Reading the interface of a minibinder on a prolyl isomerase

The binder covers a pocket and its surrounding loops on a eukaryotic peptidyl-prolyl cis-trans isomerase, a surface that mixes aromatic, polar and charged side chains. The binder is a helical chain of 69 residues, and it faces the target with its second and third helices.

Target sequence: MTQVELQTSLGKILFELYTEHAPKTCQNFYTLAKEGYYDGVLFHRIIPDFMIQGGDPTGTGRGGTSIYGDSFEDEIHPELHHTGAGILSMANAGPNTNGSQFFITLAPTPWLNGKHTIFGRVQSGLGVCKRMGLVRTDSSDRPIEQVRILKAIAL

Starting binder: DILIKAMKKALKLSKRAKSKEEIEYLAEVMEDFFEIFEIYFFFGEDFSEEERKLFKEFYREYQKFRRRQ

A model of the two together, with the target as the first chain:
């Protein structure tokens, strides 16, 4: 299906997934959500007015895997751009290194175009995302009070 | 190192930019720097604390600068 809901400690976020534009990436995210992989996972990095990042079960920023193995290829679609807040996109460590980590934009981030797979958008709960963007963070951008996915639900 | 000095220079110029042409040019230059630092955005543990502070200041000024367009 094309939707995932994150029930977070700050509220619910509902995504619409772009299954036609990024089919492998969407299948990965949907399956990980359905299997409980994201349950209890932190948003371990939040940078105000930029993005909120999560999806690493270790909470360190260095972990996470995919349903295909350690990593999988980018799915860059020429029609999709990081044009504003509420874009769901994959975090990575360079080309074709997608695992489980993702971020949600809080502002336009055009320099990420062509380098990060855009695979969905916030359908509802953008206000929750914006409130996450206002939490206090330490010098490594980690929320001082944890922000967690309590339950991920594939719809 | 040379890149950090160039970022600081671009930051100073962005605070003083007045003409539309100057603003547009500097916005493009600042975005080019973000493309170079993309990995640092997502794996910032390799940064020194001073470098992270510079990056955050640069991003904050970029957003203000971008809003003036």
């Amino acid at each position: 299906m094309t939707q995932v809901e994150l029930q977070t400690s700050l509220g619910k976020i509902l995504f619409e997934l772009y299954t036609e534009h990024a089919p492998k990436t969407c299948q990965n995210f949907y399956t990980l959500a359905k299997e409980g992989y994201y349950d209890g996972v932190l948003f371990h990095r939040i940078i105000p007015d930029f993005m909120i990042q999560g999806g690493d079960p270790t909470g360190t920023g260095r972990g996470g895997t995919s349903i295909y193995g350690d990593s999988f290829e980018d799915e860059i679609h020429p029609e999709l751009h990081h044009t504003g807040a509420g874009i769901l996109s994959m975090a990575n460590a360079g080309p074709n290194t997608n695992g489980s980590q993702f971020f949600i934009t809080l502002a336009p981030t055009p320099w990420l175009n062509g380098k990060h797979t855009i695979f969905g958008r916030v359908q509802s709960g953008l206000g929750v995302c914006k409130r996450m963007g206002l939490v206090r963070t330490d010098s490594s951008d980690r929320p001082i009070e944890q922000v967690r996915i309590l339950k991920a639900i594939a719809l | 190192d040379i890149l950090i000095k160039a970022m600081k220079k671009a930051l100073k110029l962005s605070k003083r930019a007045k003409s539309k042409e100057e603003i547009e040019y500097l916005a493009e230059v600042m975005e080019d720097f973000f493309e170079i630092f993309e990995i640092y955005f997502f794996f910032g543990e390799d940064f020194s604390e001073e470098e992270r502070k510079l990056f955050k200041e640069f991003y904050r000024e970029y957003q203000k600068f971008r809003r003036r367009q």

Nothing here is measured: the structures and all effects on binding come from a computer model's assessment of the interface. Each candidate is made from, and compared with, the best design so far, and swaps always refer to the binder.

1. What does F41Y+K56Q+Y62H do? Binder F41 lies against target F50 and W111, K56 forms a salt bridge with target D141, and Y62 also leans on target W111. Prediction: the trio is expected to reduce affinity, and is dropped. The model cannot place this binder reliably. Losing a charge pair while making two aromatic contacts more polar may be responsible, but the effects cannot be separated.

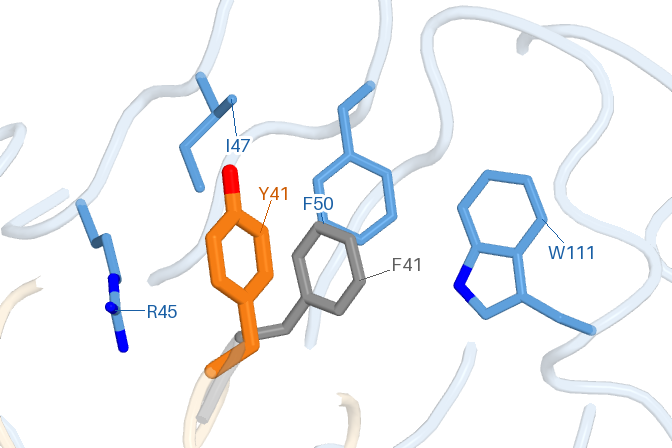
F41Y near target R45, I47, F50 and W111, with the old side chain gray, the new one orange and target residues blue. Throughout, dashed lines are the polar contacts of just the one model drawn; the discussion ignores those that don't recur across predictions.

2. Binder E31, in the second helix, only grazes target P110 and W111. What follows from E31Y? Prediction: the tyrosine is expected to reduce affinity, so E31 stays. No dependable pose emerges, and so faint an original contact explains little.

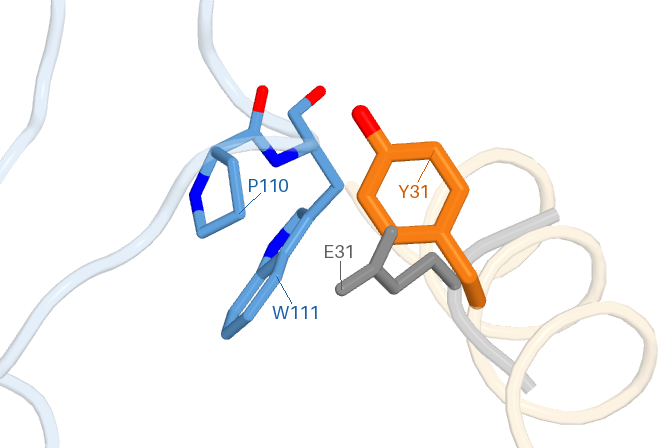
E31Y beside target P110 and W111.

3. Binder E38 touches target L112, pairs with K115 and hydrogen-bonds to H116. How does the shorter acid of E38D fare? Prediction: affinity is expected to stay about the same, and the swap is not kept. Aspartate holds the bond to target H116 but loses the salt bridge. A new backbone hydrogen bond between binder E35 and target K115 may compensate.

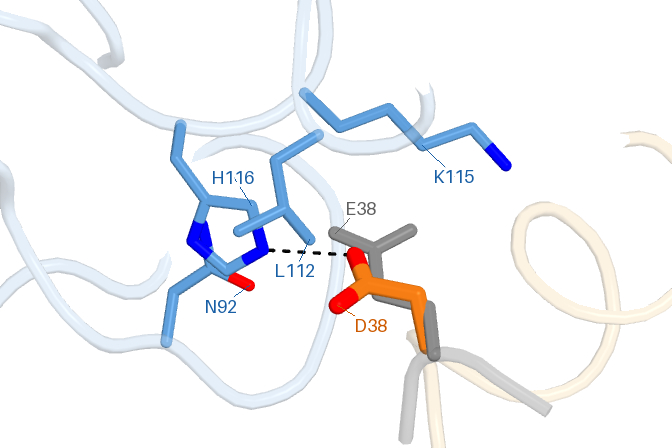
E38D with target L112, K115 and H116.

4. Binder F42 sits in the pocket formed by target Q53, A91, F103, L112 and H116. What happens with F42Y? Prediction: this swap is expected to reduce affinity and is discarded. The binding pose is uncertain, but a snug pocket plausibly has no good place for an added hydroxyl.

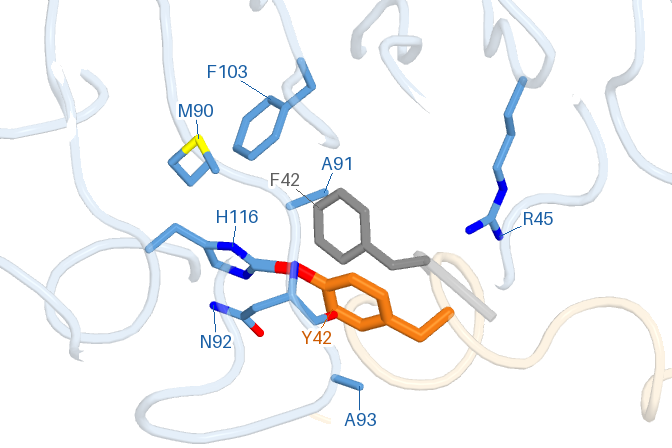
F42Y among target A91, N92, F103 and H116.

5. What about E35T+K56A+R67F? Binder E35 rests on target W111, K56 pairs with target D141, and R67 has no stable partner. Prediction: together they are expected to reduce affinity, so none is retained. Again the placement is unreliable. As in candidate 1, the lysine of a salt bridge is removed, which is suggestive but isolates nothing.

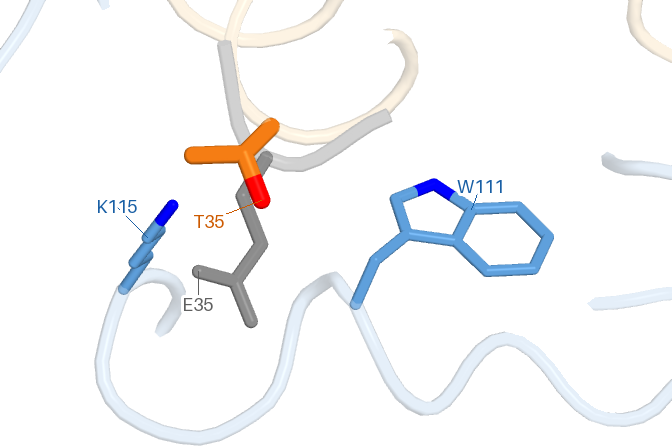
E35T near target W111 and K115.

6. Binder F42 fills the pocket, F43 covers target N92 and A93, and E45 pairs with target R62. Where does F42W+F43I+E45R lead? Prediction: the set is expected to reduce affinity and is left behind. Without a trustworthy pose, two suspects remain: tryptophan may overfill the pocket, and the new arginine may repel target R62.

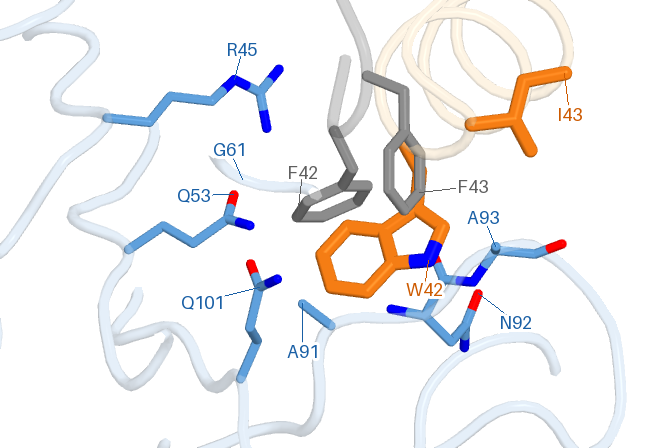
F42W and F43I near target R45, Q53, A91, N92 and A93.

7. Binder F34 presses against target W111. What does F34Y change? Prediction: the added hydroxyl is expected to reduce affinity, and the swap is rejected. No clear pose results; perhaps a longer, more polar ring fits poorly beside the tryptophan.

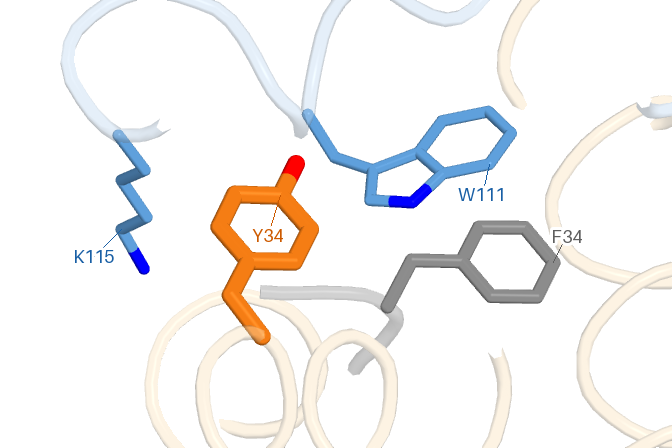
F34Y beside target W111 and K115.

8. How does E31D+E35Q+F43D compare? Binder E31 brushes target P110 and W111, E35 lies on W111, and F43 meets target N92 and A93. Prediction: this combination is expected to reduce affinity and is set aside. The model finds no firm placement, so the contacts cannot say why.

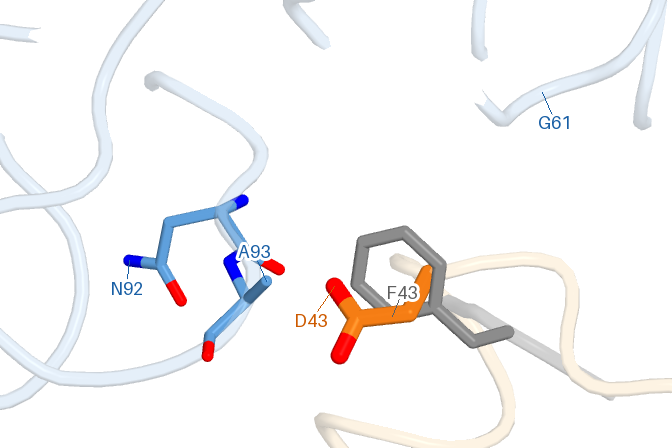
F43D near target G61, N92 and A93.

9. What does E35Q do alone, neutralizing the binder residue that rests on target W111? Prediction: it is expected to leave affinity essentially unchanged, though the pose is doubtful, and it is not adopted. This hints that the loss in candidate 8 involves the other swaps.

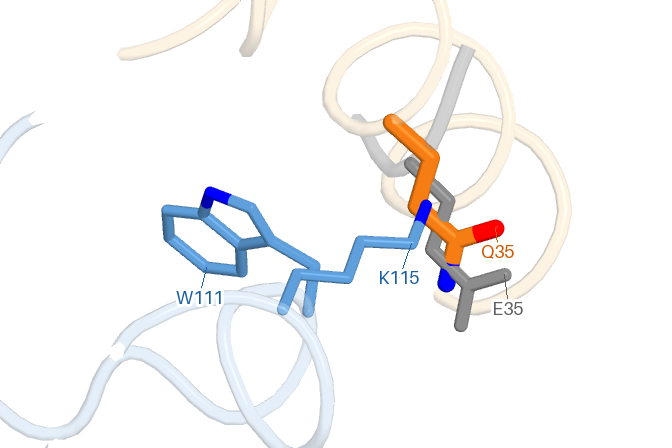
E35Q next to target W111 and K115.

10. Binder F34 lays its ring on target W111. What happens when F34L makes it aliphatic? Prediction: leucine is expected to enhance affinity greatly, giving a new best design so far. It still touches target W111, while binder F42 loses a backbone hydrogen bond to target R45. The contacts alone do not explain the gain. Considering F34Y too, a smaller nonpolar group may let the helix settle more comfortably.

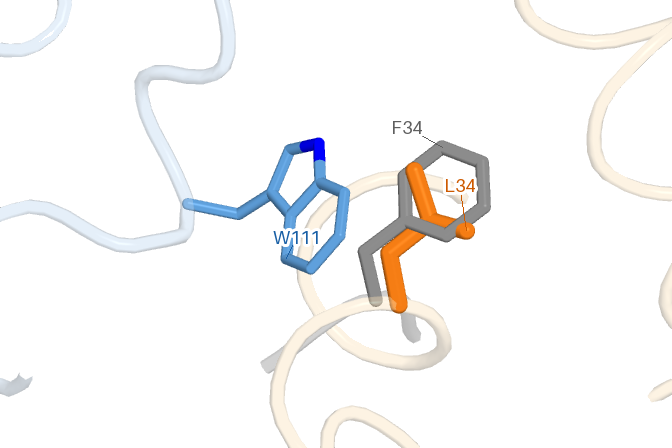
F34L against target W111.

11. What comes of F42Q+G44P+Y59F? Binder F42 occupies the pocket, loop residue G44 skims target R45, and Y59 lies on target D49, F50 and W111, hydrogen-bonding to the D49 backbone. Prediction: the three are expected to reduce affinity and are not kept. Glutamine bonds to target N92, proline meets R45, and F59 keeps the packing without the hydrogen bond. The lost pocket contacts and two broken salt bridges elsewhere probably outweigh the additions.

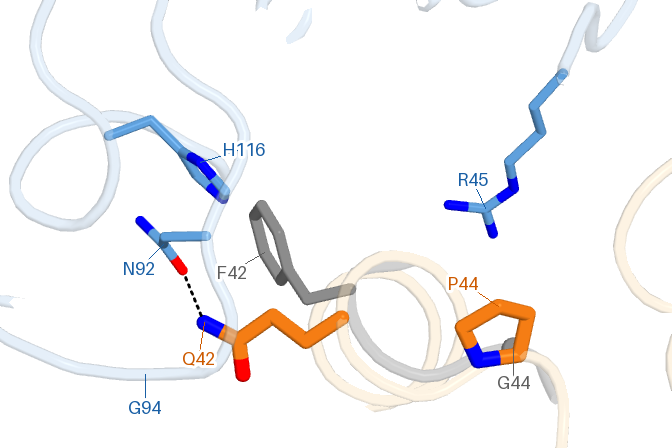
F42Q and G44P with target R45, N92 and H116, the old binder overlaid on the new pose.

12. Binder F43 covers target N92 and A93, D46 pairs with target R62, and Y59 and Q63 both hydrogen-bond to the target D49 backbone. How does F43L+D46Y+Y59I+Q63V do? Prediction: it is expected to reduce affinity, and is discarded. Binder L43 and Y46 find no lasting partners, V63 hardly reaches the target, and I59 packs much as tyrosine does. Shedding several polar links at once may be the cost.

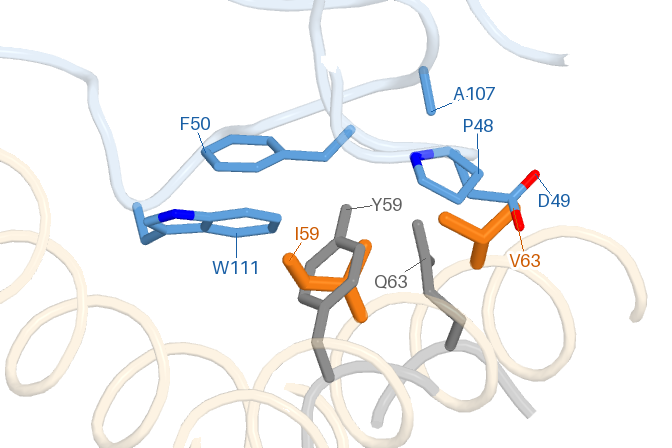
Y59I and Q63V near target D49, F50, A107 and W111.

13. What is the effect of K9E+E38S+F41M+Y59I? Binder K9, in the first helix, has no steady target contact, E38 engages target K115 and H116, and F41 and Y59 both touch target F50 and W111. Prediction: the group is expected to enhance affinity, and all four swaps carry forward. Binder S38 hydrogen-bonds to target W111, M41 reaches I47 while keeping a backbone bond to R45, and I59 lies on D49 and F50. Binder E9 stays uninvolved. Slimmer side chains may fit better around the tryptophan, though no single swap can take the credit.

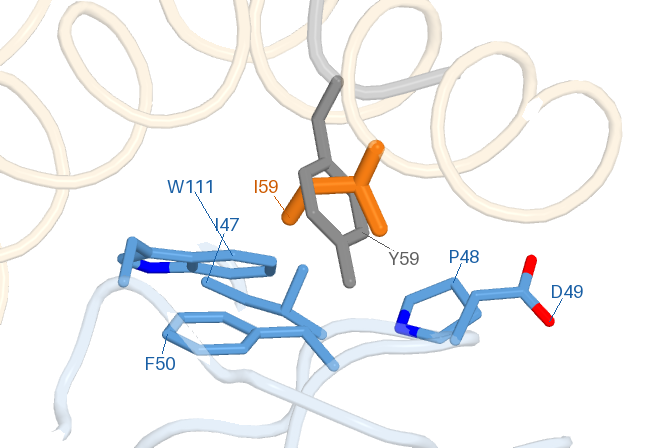
Y59I with target I47, D49, F50 and W111.

14. Binder L34 touches target W111, F42 fills the pocket, and R66 rests on target P108. What does L34I+F42I+R66Y bring? Prediction: these swaps are expected to reduce affinity sharply and are abandoned. The binder shifts: I34 keeps its partner and Y66 spans target P108 and P110, but I42 touches only target A93. The vacated pocket is the likeliest cause.

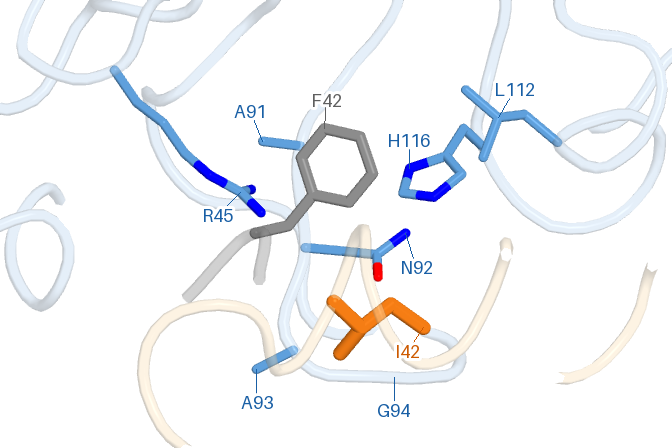
F42I near target A91, A93, L112 and H116.

15. Binder F43 now spreads over target A91, N92, A93 and Q101. What happens with F43N? Prediction: asparagine is expected to enhance affinity, and it joins the best design so far. It touches only target A93, while binder M41 gains contact with target F50. A small neutral polar group may suit this rim better than a ring, although the contacts do not settle the matter.

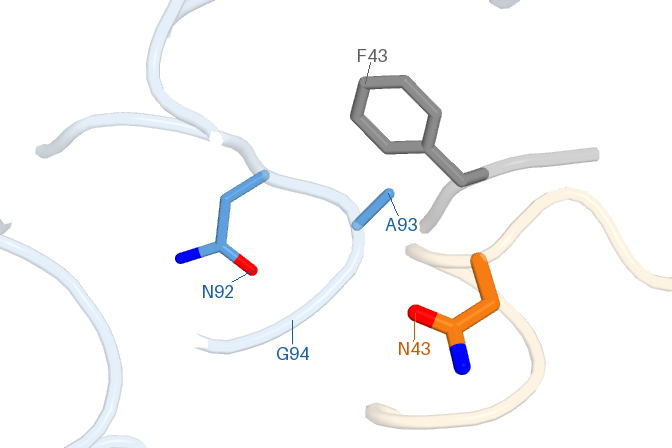
F43N by target N92, A93 and G94, the old binder overlaid on the new pose.

16. How does S38Y+F42Q+I59F+Q63A fare? Binder S38 hydrogen-bonds to target W111, F42 holds the pocket, I59 lies on target D49 and F50, and Q63 bonds to the target P108 backbone. Prediction: the set is expected to reduce affinity, so it is dropped. Both new rings reach target W111, and Q42 again bonds to N92, while A63 has little to touch. Extra packing outside the pocket apparently cannot replace what is lost.

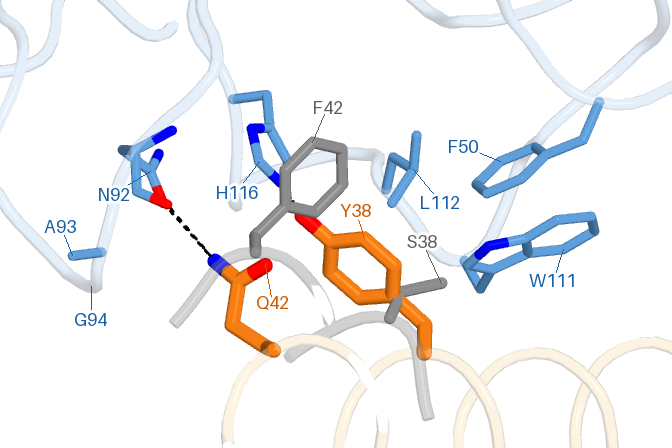
F42Q and S38Y near target N92, W111, L112 and H116.

17. Binder R66, late in the third helix, now lacks a steady partner. What does R66W do? Prediction: tryptophan is expected to reduce affinity, and arginine stays. The ring lands on target P108 and P110, while binder R52 leaves target S140. Aromatic rings often pack well on prolines, so the contacts offer no clear explanation.

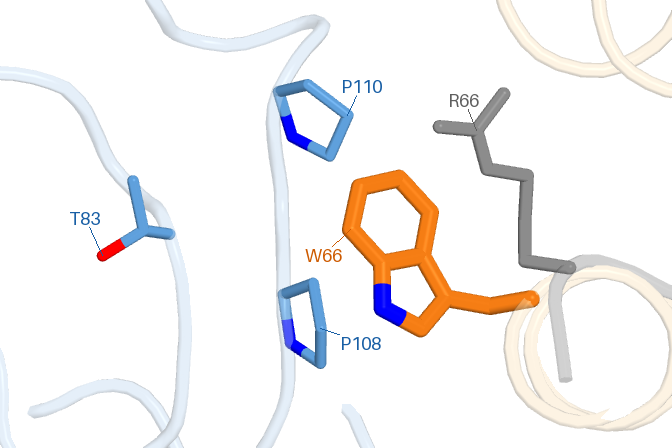
R66W with target T83, P108 and P110.

18. Binder S38 bonds to target W111, F42 sits in the pocket, R52 pairs with target D141, and I59 touches target D49 and F50. What results from S38Y+F42E+R52K+I59F? Prediction: this candidate is expected to reduce affinity severely and is rejected. No credible pose remains. Putting a charge into a largely nonpolar pocket is a plausible cause, though not an isolated one.

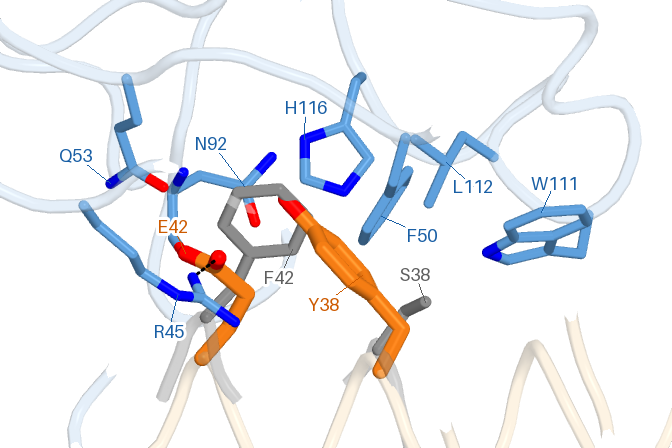
F42E and S38Y near target R45, Q53, W111 and H116.

19. What about A10I+A27M+R66W, where none of the original binder residues, one from each helix, steadily touches the target? Prediction: the combination is expected to enhance affinity and is kept. Binder W66 rests on target P108, while I10 and M27 make no lasting target contact. Since R66W alone does worse, the other two swaps make the difference, perhaps by improving packing between the binder's own helices.

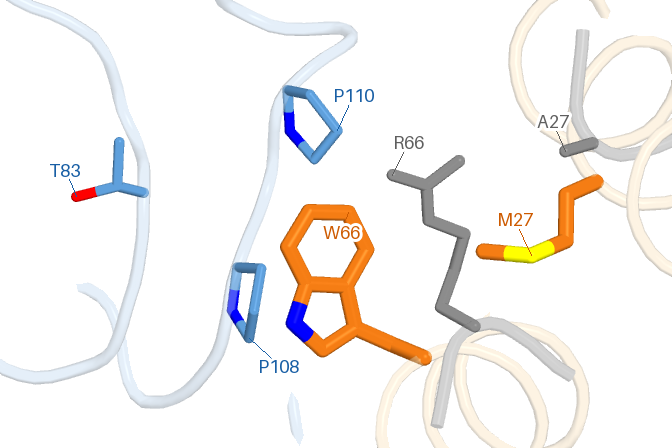
R66W and A27M, shown with target T83, P108 and P110.

Candidate 19 is the best design overall, carrying K9E+A10I+A27M+F34L+E38S+F41M+F43N+Y59I+R66W. Its interface is modelled with confidence, and it is expected to enhance affinity greatly over the start.

Final binder: DILIKAMKEILKLSKRAKSKEEIEYLMEVMEDFLEIFSIYMFNGEDFSEEERKLFKEFIREYQKFWRRQ

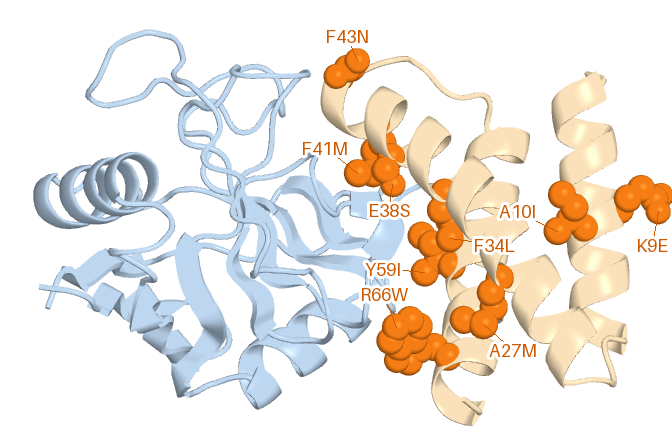
The final complex, with the target pale blue, the binder pale orange and side chains that differ from the start as orange spheres.

What does this target want from a binder? The predictions favor phenylalanine at binder position 42, seated among target Q53, A91, F103 and H116. Every candidate that replaces it does worse, although only tyrosine is tried alone. Beside target W111 they favor leucine over an aromatic ring at 34, and on the rim at target A93, asparagine over phenylalanine at 43.

Serine at 38, methionine at 41 and isoleucine at 59 are favored as part of a group, supplying a hydrogen bond to target W111 and nonpolar cover for target F50. Binder Y62 stays on target P110 and W111, and Q63 bonds to the target backbone. Binder E35 and K56 pair with target K115 and D141, though their separate worth is unproven.

The predictions argue against changing the pocket ring, stripping several polar links at once, or adding bulk merely to gain contact: tryptophan at 66 appears in an improved design only alongside larger nonpolar residues at binder positions 10 and 27.